# Shaping a helical minibinder against MIF

The starting design is a 63-residue minibinder with three helices, and the model cannot settle on how it sits against its target, macrophage migration inhibitory factor (MIF) from Pseudomonadota. All structures and binding outcomes here are predictions, with no measurements behind them.

Target sequence: MAFITIQTNAGISKEVQKEISDGIGKAVSLIPHQSADSILIVFDDNKAMYYQGDEPVALITVRAFGNENYIGYREFCSQINQILHRTLPIASGRIFVEFCDINAFGMGAFYAER

Starting binder sequence: SEEEERNRRIFRALQEALEVMHEYFQSGRISRERFEEVKEQFRNMGEELGLSPAAEVIARRLQ

Predicted starting complex, target first:
Amino acid sequence: MAFITIQTNAGISKEVQKEISDGIGKAVSLIPHQSADSILIVFDDNKAMYYQGDEPVALITVRAFGNENYIGYREFCSQINQILHRTLPIASGRIFVEFCDINAFGMGAFYAER
Amino acid sequence: SEEEERNRRIFRALQEALEVMHEYFQSGRISRERFEEVKEQFRNMGEELGLSPAAEVIARRLQ
């Protein structure tokens, strides 16, 4: 499982949400034990954000279970940047990605921990 | 059906997580007791999704 939050001061339409989700779903195969079926994406648009001004900016937070060695994240980071840059009016240098390895998650009655 | 397809996708996500837990068990990071518990949770989720035979095959394979 991976939990991905996309925060931006831009607006994201439902059509663009699907396009981003499809793109991320394809790219996530770069991460061990992840597929399009194991990701949850939160679209958190129209946020108050500041980075050297209030121009369009995005922060993508990737929280994944079972990748403490960060395998494939360099390439995945590049893919996220390309996806957001082509779908939103945000300059490539104003798209930020951070990665967190999570020790535990729940999904219904299923609970996984390290 | 759409529901069946959604259930198979949920099941696939659960299977991927169980395989990570199995790797942690094999490396000594979690106990056999903890791993057997998560396998039982997986079987229960498989039953809820209408995939009990598949869940049993996977759980028996992961020792």
């Amino acid at each position: 499982m991976a939990f991905i939050t996309i925060q931006t001061n831009a607006g994201i339409s439902k059509e663009v949400q699907k396009e981003i989700s499809d793109g991320i779903g394809k790219a996530v195969s770069l991460i061990p034990h992840q597929s399009a079926d194991s990701i949850l994406i939160v679209f958190d648009d129209n946020k108050a954000m500041y980075y050297q001004g209030d121009e369009p900016v995005a922060l993508i937070t990737v929280r994944a279970f079972g990748n403490e060695n960060y395998i494939g994240y360099r390439e995945f980071c590049s893919q996220i940047n390309q996806i957001l840059h082509r779908t939103l009016p945000i300059a490539s240098g104003r798209i930020f990605v951070e990665f967190c390895d999570i020790n535990a998650f729940g999904m219904g009655a299923f609970y996984a921990e390290r | 059906s759409e529901e069946e397809e959604r259930n198979r996708r949920i099941f696939r996500a659960l299977q991927e997580a169980l395989e990570v837990m199995h790797e942690y068990f094999q490396s000594g990071r979690i106990s056999r007791e903890r791993f057997e518990e998560v396998k039982e949770q997986f079987r229960n989720m498989g039953e809820e999704l209408g995939l009990s035979p598949a869940a049993e095959v996977i759980a028996r394979r992961l020792q």

Every substitution is in the binder. Each mutant is built on the working design, the best one so far, and compared with it.

## The faces of helices 1 and 2

What happens when V38T adds a hydroxyl to helix 2? With the starting design unplaced, V38 has no known partner.

Result: The substitution is predicted to be tolerated, and is not kept. T38 rests against target F110. Threonine has much the same branched shape as valine, which may be why little changes.

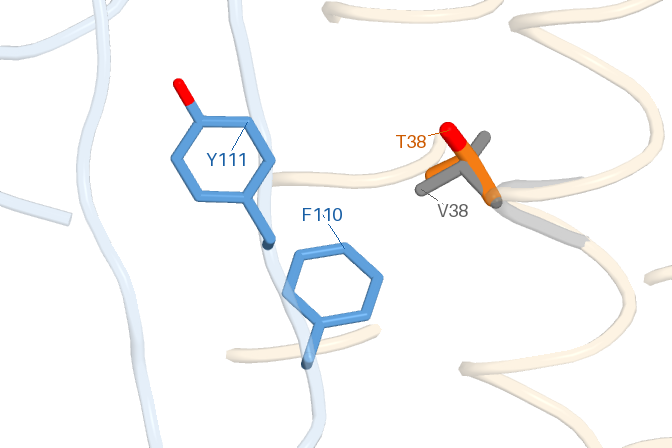
V38T near target F110 and Y111, with the old side chain gray, the new one orange and target residues blue. In every panel, a dashed line is a polar contact in that particular model; only those that persist from model to model count as bonds in the text.

What about E16M, which replaces an unplaced glutamate in helix 1 with a flexible, nonpolar side chain?

Result: Computed binding holds level, so the starting design stays. M16 lies along target H33, Q34 and S35, but this contact alone brings no clear gain.

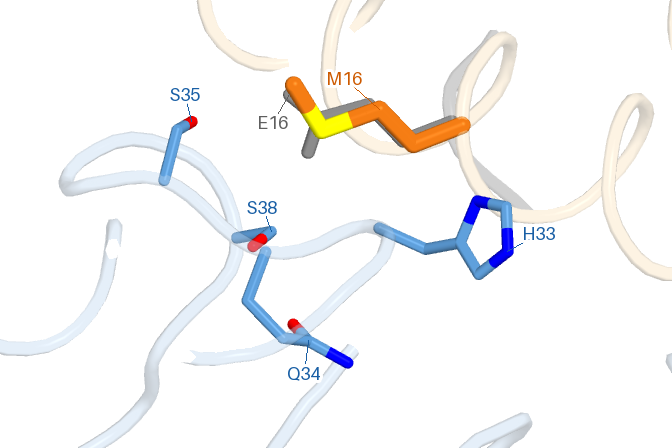
E16M beside target H33, Q34, S35 and S38.

How does A13V+Y24L+N44A fare? It enlarges an alanine and removes an aromatic ring in helix 1, and trims an asparagine in helix 2. None has defined contacts.

Result: This mutant is expected to be a weaker binder and is dropped. Its position on MIF remains uncertain, so contacts cannot tell us which substitution is responsible.

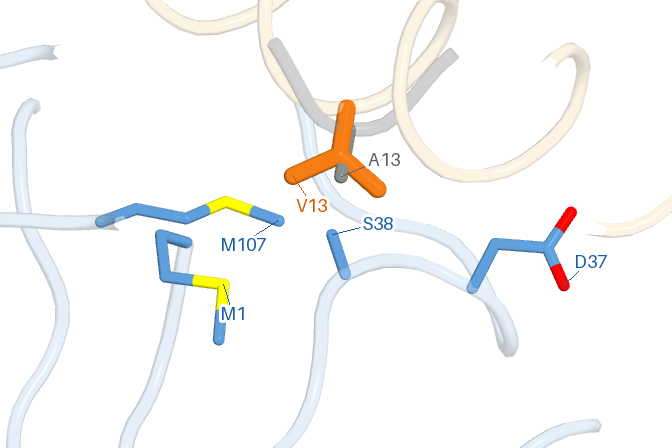
A13V with target M1, D37, S38 and M107.

Does it matter if F42M exchanges a helix 2 ring, with no established partner, for a flexible chain?

Result: The exchange is predicted to be tolerated, though the binder still finds no definite seat. Methionine may preserve enough hydrophobic bulk to stand in. F42 stays.

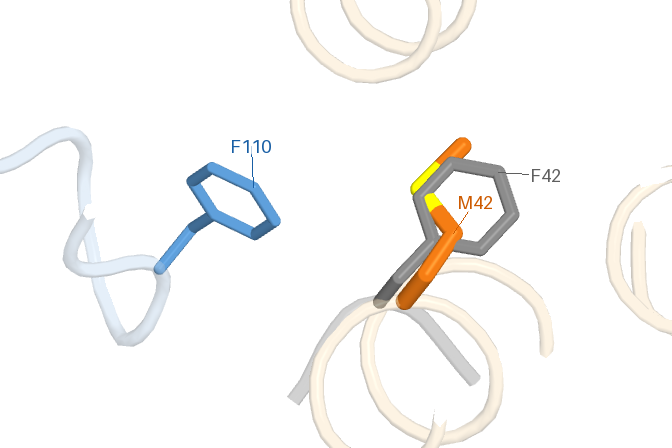
F42M near target F110.

## The connecting loop and its flanking helices

What follows from N7K+V20I+R29K? The first two substitutions lie in helix 1 and the third in the loop after it, all at positions without assigned contacts.

Result: Computed binding is essentially unchanged, and none is carried forward. I20 meets target H33, F65 and G66, K29 forms a salt bridge with target E68, and K7 has no lasting partner. V20I and R29K both preserve the original chemistry, which could explain the even outcome.

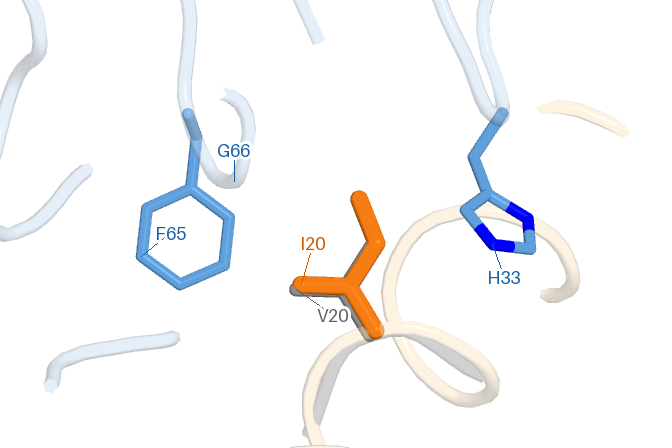
V20I among target H33, F65 and G66.

What does a charge reversal do in helix 2? R34E alters an arginine whose surroundings on MIF are undefined.

Result: It is predicted to be tolerated, and R34 remains. The mutant has no reliable placement either, so we learn little about which charge suits this position.

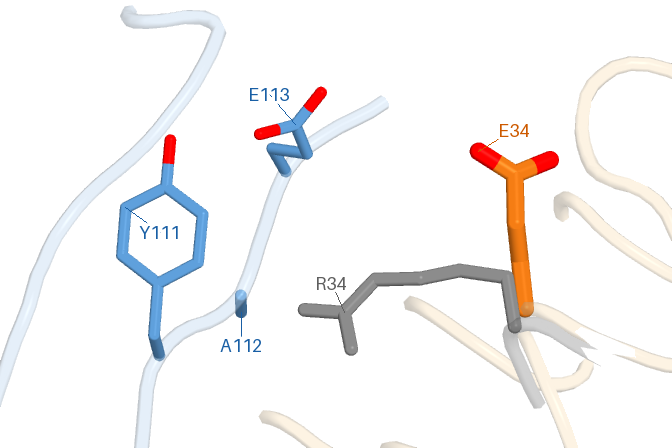
R34E near target Y111, A112 and E113.

And F42Y, which adds a hydroxyl to the still unplaced ring of F42?

Result: Computed binding stays about the same, with the docking unresolved, and the mutant is set aside. Phenylalanine, methionine and tyrosine appear interchangeable in this background.

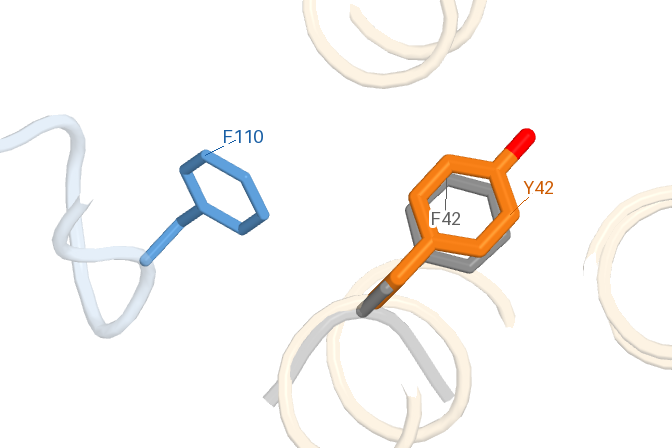
F42Y near target F110.

How does helix 1 respond to A17D+M21R+E23D? Two nonpolar residues become charged and a glutamate is shortened, none with a known partner.

Result: The combination is predicted to be damaging and is discarded. No dependable complex emerges. Charging a nonpolar face could be costly, as could aspartate's low helix propensity, but the effects cannot be separated.

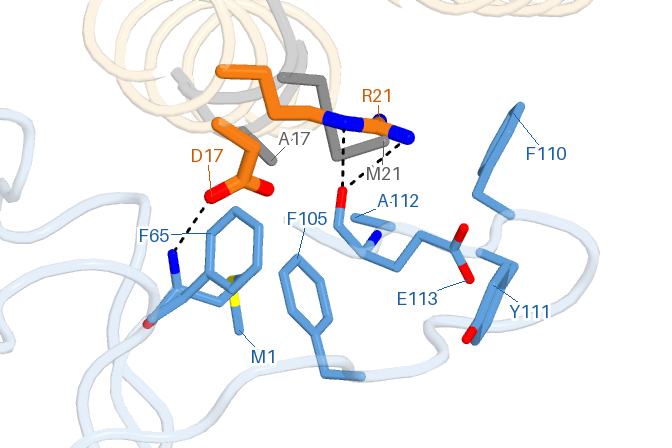
M21R and A17D with target residues including F65, F105, F110 and E113.

What of A13E+L14V+V38I, at three positions with no settled contacts? It adds a charge and shortens a leucine in helix 1, and enlarges a valine in helix 2.

Result: Computed binding goes down, so the starting design continues. The binder's orientation stays unclear, leaving no contacts to explain the drop.

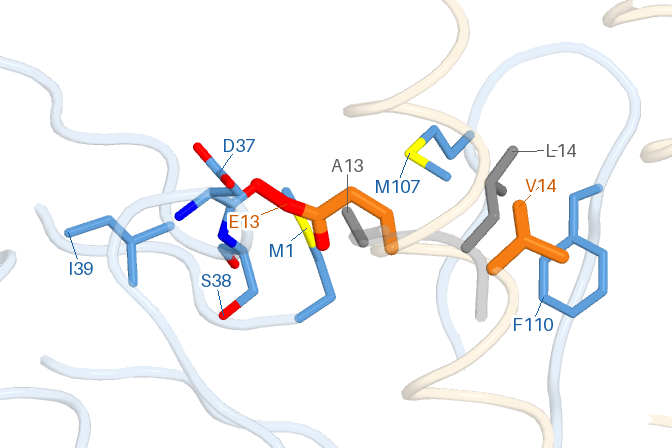
A13E and L14V with target residues including D37, S38, M107 and F110.

What if E23R turns an unplaced acid in helix 1 into a base?

Result: The reversal is predicted to be tolerated but is not adopted. The model still cannot place the binder, so no charge preference can be read from it.

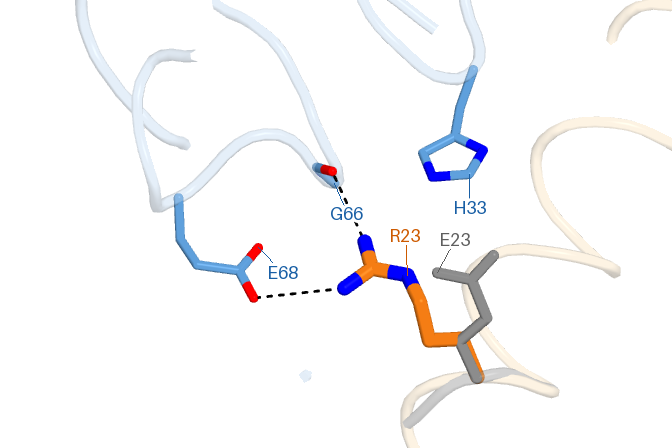
E23R near target H33, G66 and E68.

## Along helix 1

How do the substitutions in R12H+E16M+R34K behave together? Histidine and methionine enter helix 1 and lysine enters helix 2, replacing residues with no defined partners.

Result: This mutant is expected to be a stronger binder and becomes the working design, now with a definite position on MIF. H12 hydrogen-bonds to target D37, M16 lies along target H33, Q34 and S35, and K34 makes a salt bridge with target E113. Polar contacts on separate helices may help fix the orientation. Since E16M alone made no clear difference, the gain seems to need at least one of its companions.

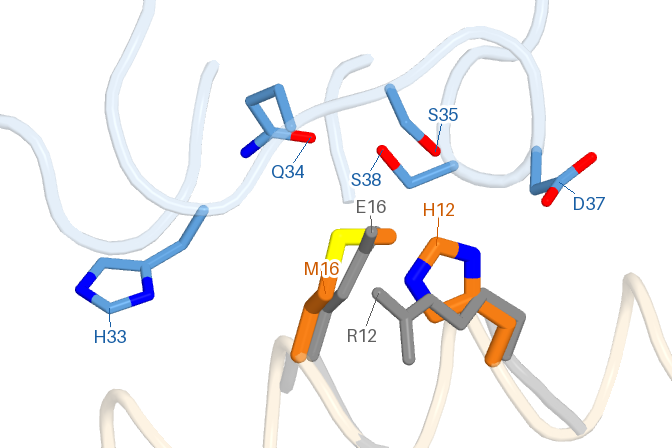
E16M and R12H along target H33, Q34, S35, D37 and S38.

What does A17Q do? The small methyl group of A17 sits against target F105 and F110.

Result: Computed binding goes down, and alanine stays. Q17 still touches both rings, and also reaches target M1 and hydrogen-bonds to its backbone. Binder Y24 gains target F65, but binder I10 loses target M107 and binder V20 loses target G66. The longer, polar side chain probably nudges the helix out of its close fit, at a cost the hydrogen bond does not repay.

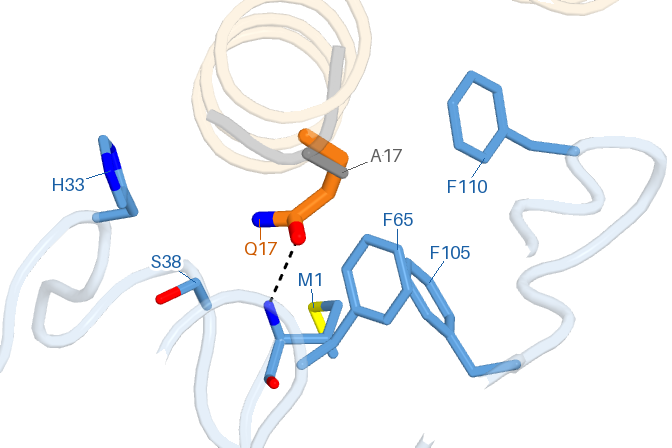
A17Q with target residues including M1, F105 and F110.

What should we expect from I10E+A13V+Y24R? Binder I10 touches target M107 and binder A13 touches target S38, while binder Y24 hydrogen-bonds to target E68 and leans on target R114.

Result: The set is predicted to be severely damaging and is rejected. The binder no longer has a clear place on MIF. A charge beside methionine, crowding at position 13 and loss of the tyrosine ring are all plausible causes. Every mutant altering A13 has fared worse, but always with other substitutions present.

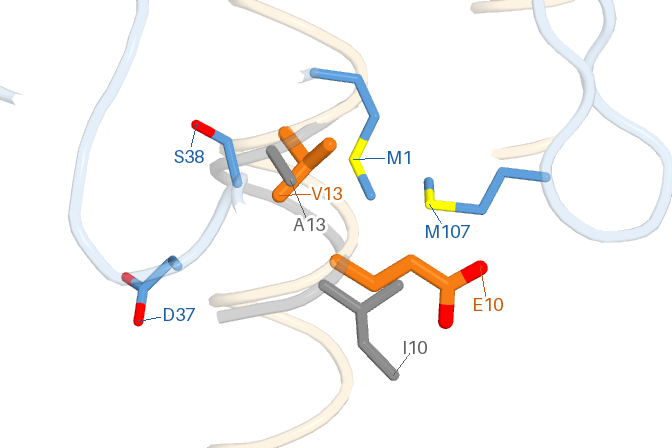
A13V and I10E near target M1, D37, S38 and M107.

## The loop and the helical bundle

What happens when R29E reverses a charge in the binder's loop? R29 currently forms a salt bridge with target E68.

Result: The reversal is predicted to be advantageous and joins the working design. E29 pairs with target R114, although it also lies near the like charge of target E68. Binder Y24 gains packing against target F65 and E68. The new pairing and a better seated tyrosine apparently outweigh the repulsion.

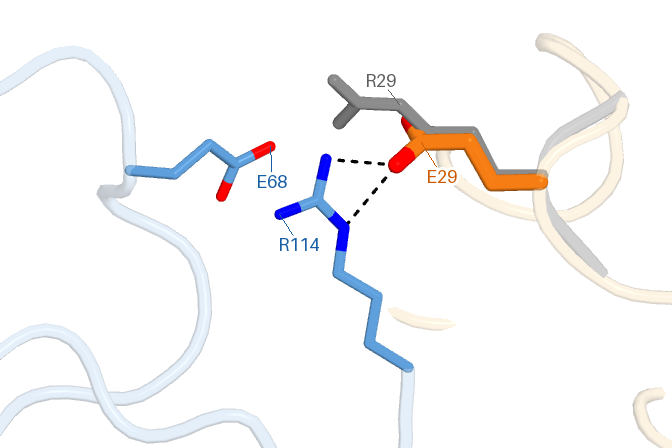
R29E with target E68 and R114.

What about F35L in helix 2? F35 makes no persistent contact with MIF.

Result: Computed binding goes up, and L35 is carried forward. It does not engage the target either, but binder Q41 now reaches target Y111 and binder M45 reaches target F110. The effect is presumably indirect, with the smaller side chain letting helix 2 settle differently.

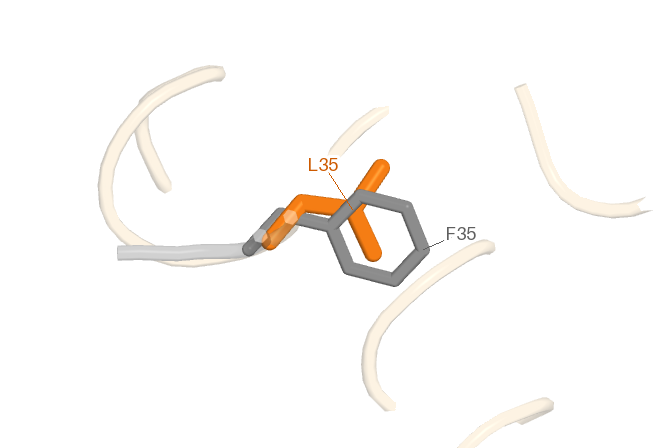
F35L, with no target residue close enough to be drawn.

How does M21F fare, placing a ring in helix 1? M21 nestles against target F65, A112 and E113.

Result: This mutant is expected to be a much weaker binder, and M21 is retained. The model loses any trustworthy docking arrangement. Methionine can bend to follow this surface, whereas a broad, rigid ring may require its neighbours to shift.

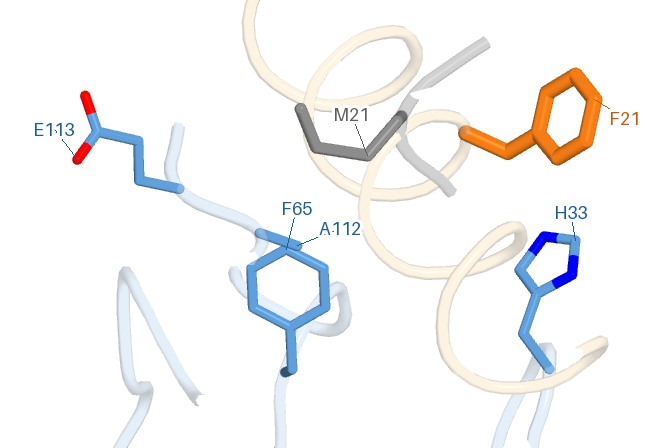
M21F laid onto the working design's pose, with target H33, F65, A112 and E113.

What does P53A do in helix 3, where the proline has no regular contact with MIF?

Result: It is predicted to be advantageous and enters the working design. A53 also stays off the target. Elsewhere, binder M16 gains target S38 while binder M45 loses target F110. These contacts do not readily explain the gain, though alanine may alter how helix 3 supports the bundle.

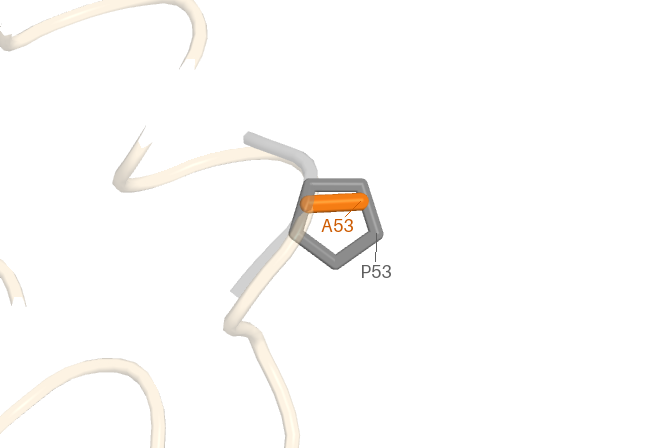
P53A, with no target residue near enough to be shown.

What comes of M21F+E23I+Q41S? Binder M21 touches target F65, A112 and E113, and binder E23 hydrogen-bonds to target H33. Binder Q41 lies against target F110 and Y111 and hydrogen-bonds to the latter's backbone.

Result: Computed binding goes down sharply, and the working design stands. F21 touches the same residues as methionine did, I23 only grazes target H33, and S41 keeps the backbone hydrogen bond but loses the packing against target Y111. Binder L14, V38 and F42 gain contacts, while binder M16, A17 and V20 lose some, suggesting a shifted interface. M21F was very costly alone and is the leading suspect, but the other substitutions may contribute.

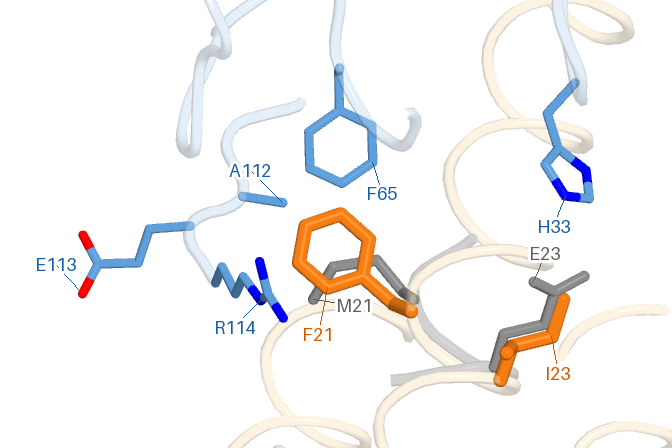
M21F and E23I with target H33, F65, A112, E113 and R114.

## What this surface of MIF wants

The best design carries R12H+E16M+R29E+R34K+F35L+P53A. It is expected to be a far stronger binder than the start, and its interface is modelled with confidence.

Final binder sequence: SEEEERNRRIFHALQMALEVMHEYFQSGEISREKLEEVKEQFRNMGEELGLSAAAEVIARRLQ

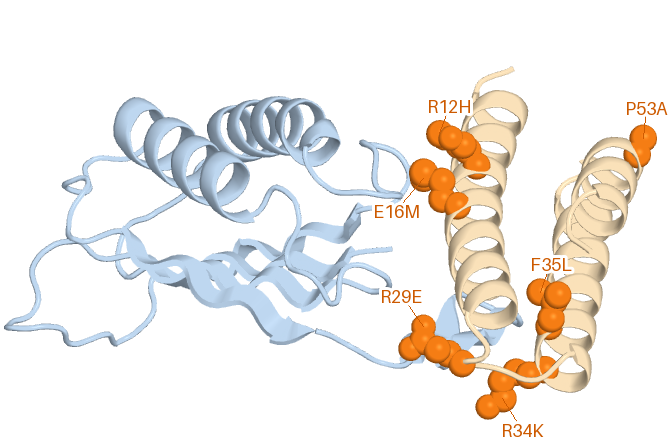
The final complex, with the target pale blue, the binder pale orange and side chains that differ from the start as orange spheres.

The predictions favor a largely nonpolar face on helix 1. Binder I10 and L14 cover target M107, with L14 also reaching target F110. Binder M16 follows the target loop from H33 to S38, and binder V20 meets target H33, F65 and G66. The clearest preferences are for small alanine at binder position 17, against target F105 and F110, and flexible methionine at position 21, against target F65, A112 and E113. From helix 2, binder V38 and Q41 also cover target F110, Q41 bonds to the backbone of target Y111, and binder M45 touches target A109.

Around this patch, the favored design has matched polar partners: binder H12 with target D37, binder E23 with target H33, binder Y24 with target E68, and binder K34 with target E113. At position 29, the predictions favor an acid that can reach target R114. Away from the target, they favor leucine at 35 and alanine at 53.

The predictions argue against glutamine at binder position 17 and phenylalanine at 21. Less firmly, because the evidence comes from combined substitutions, they discourage adding charge to the nonpolar face of helix 1, enlarging A13 or replacing Y24.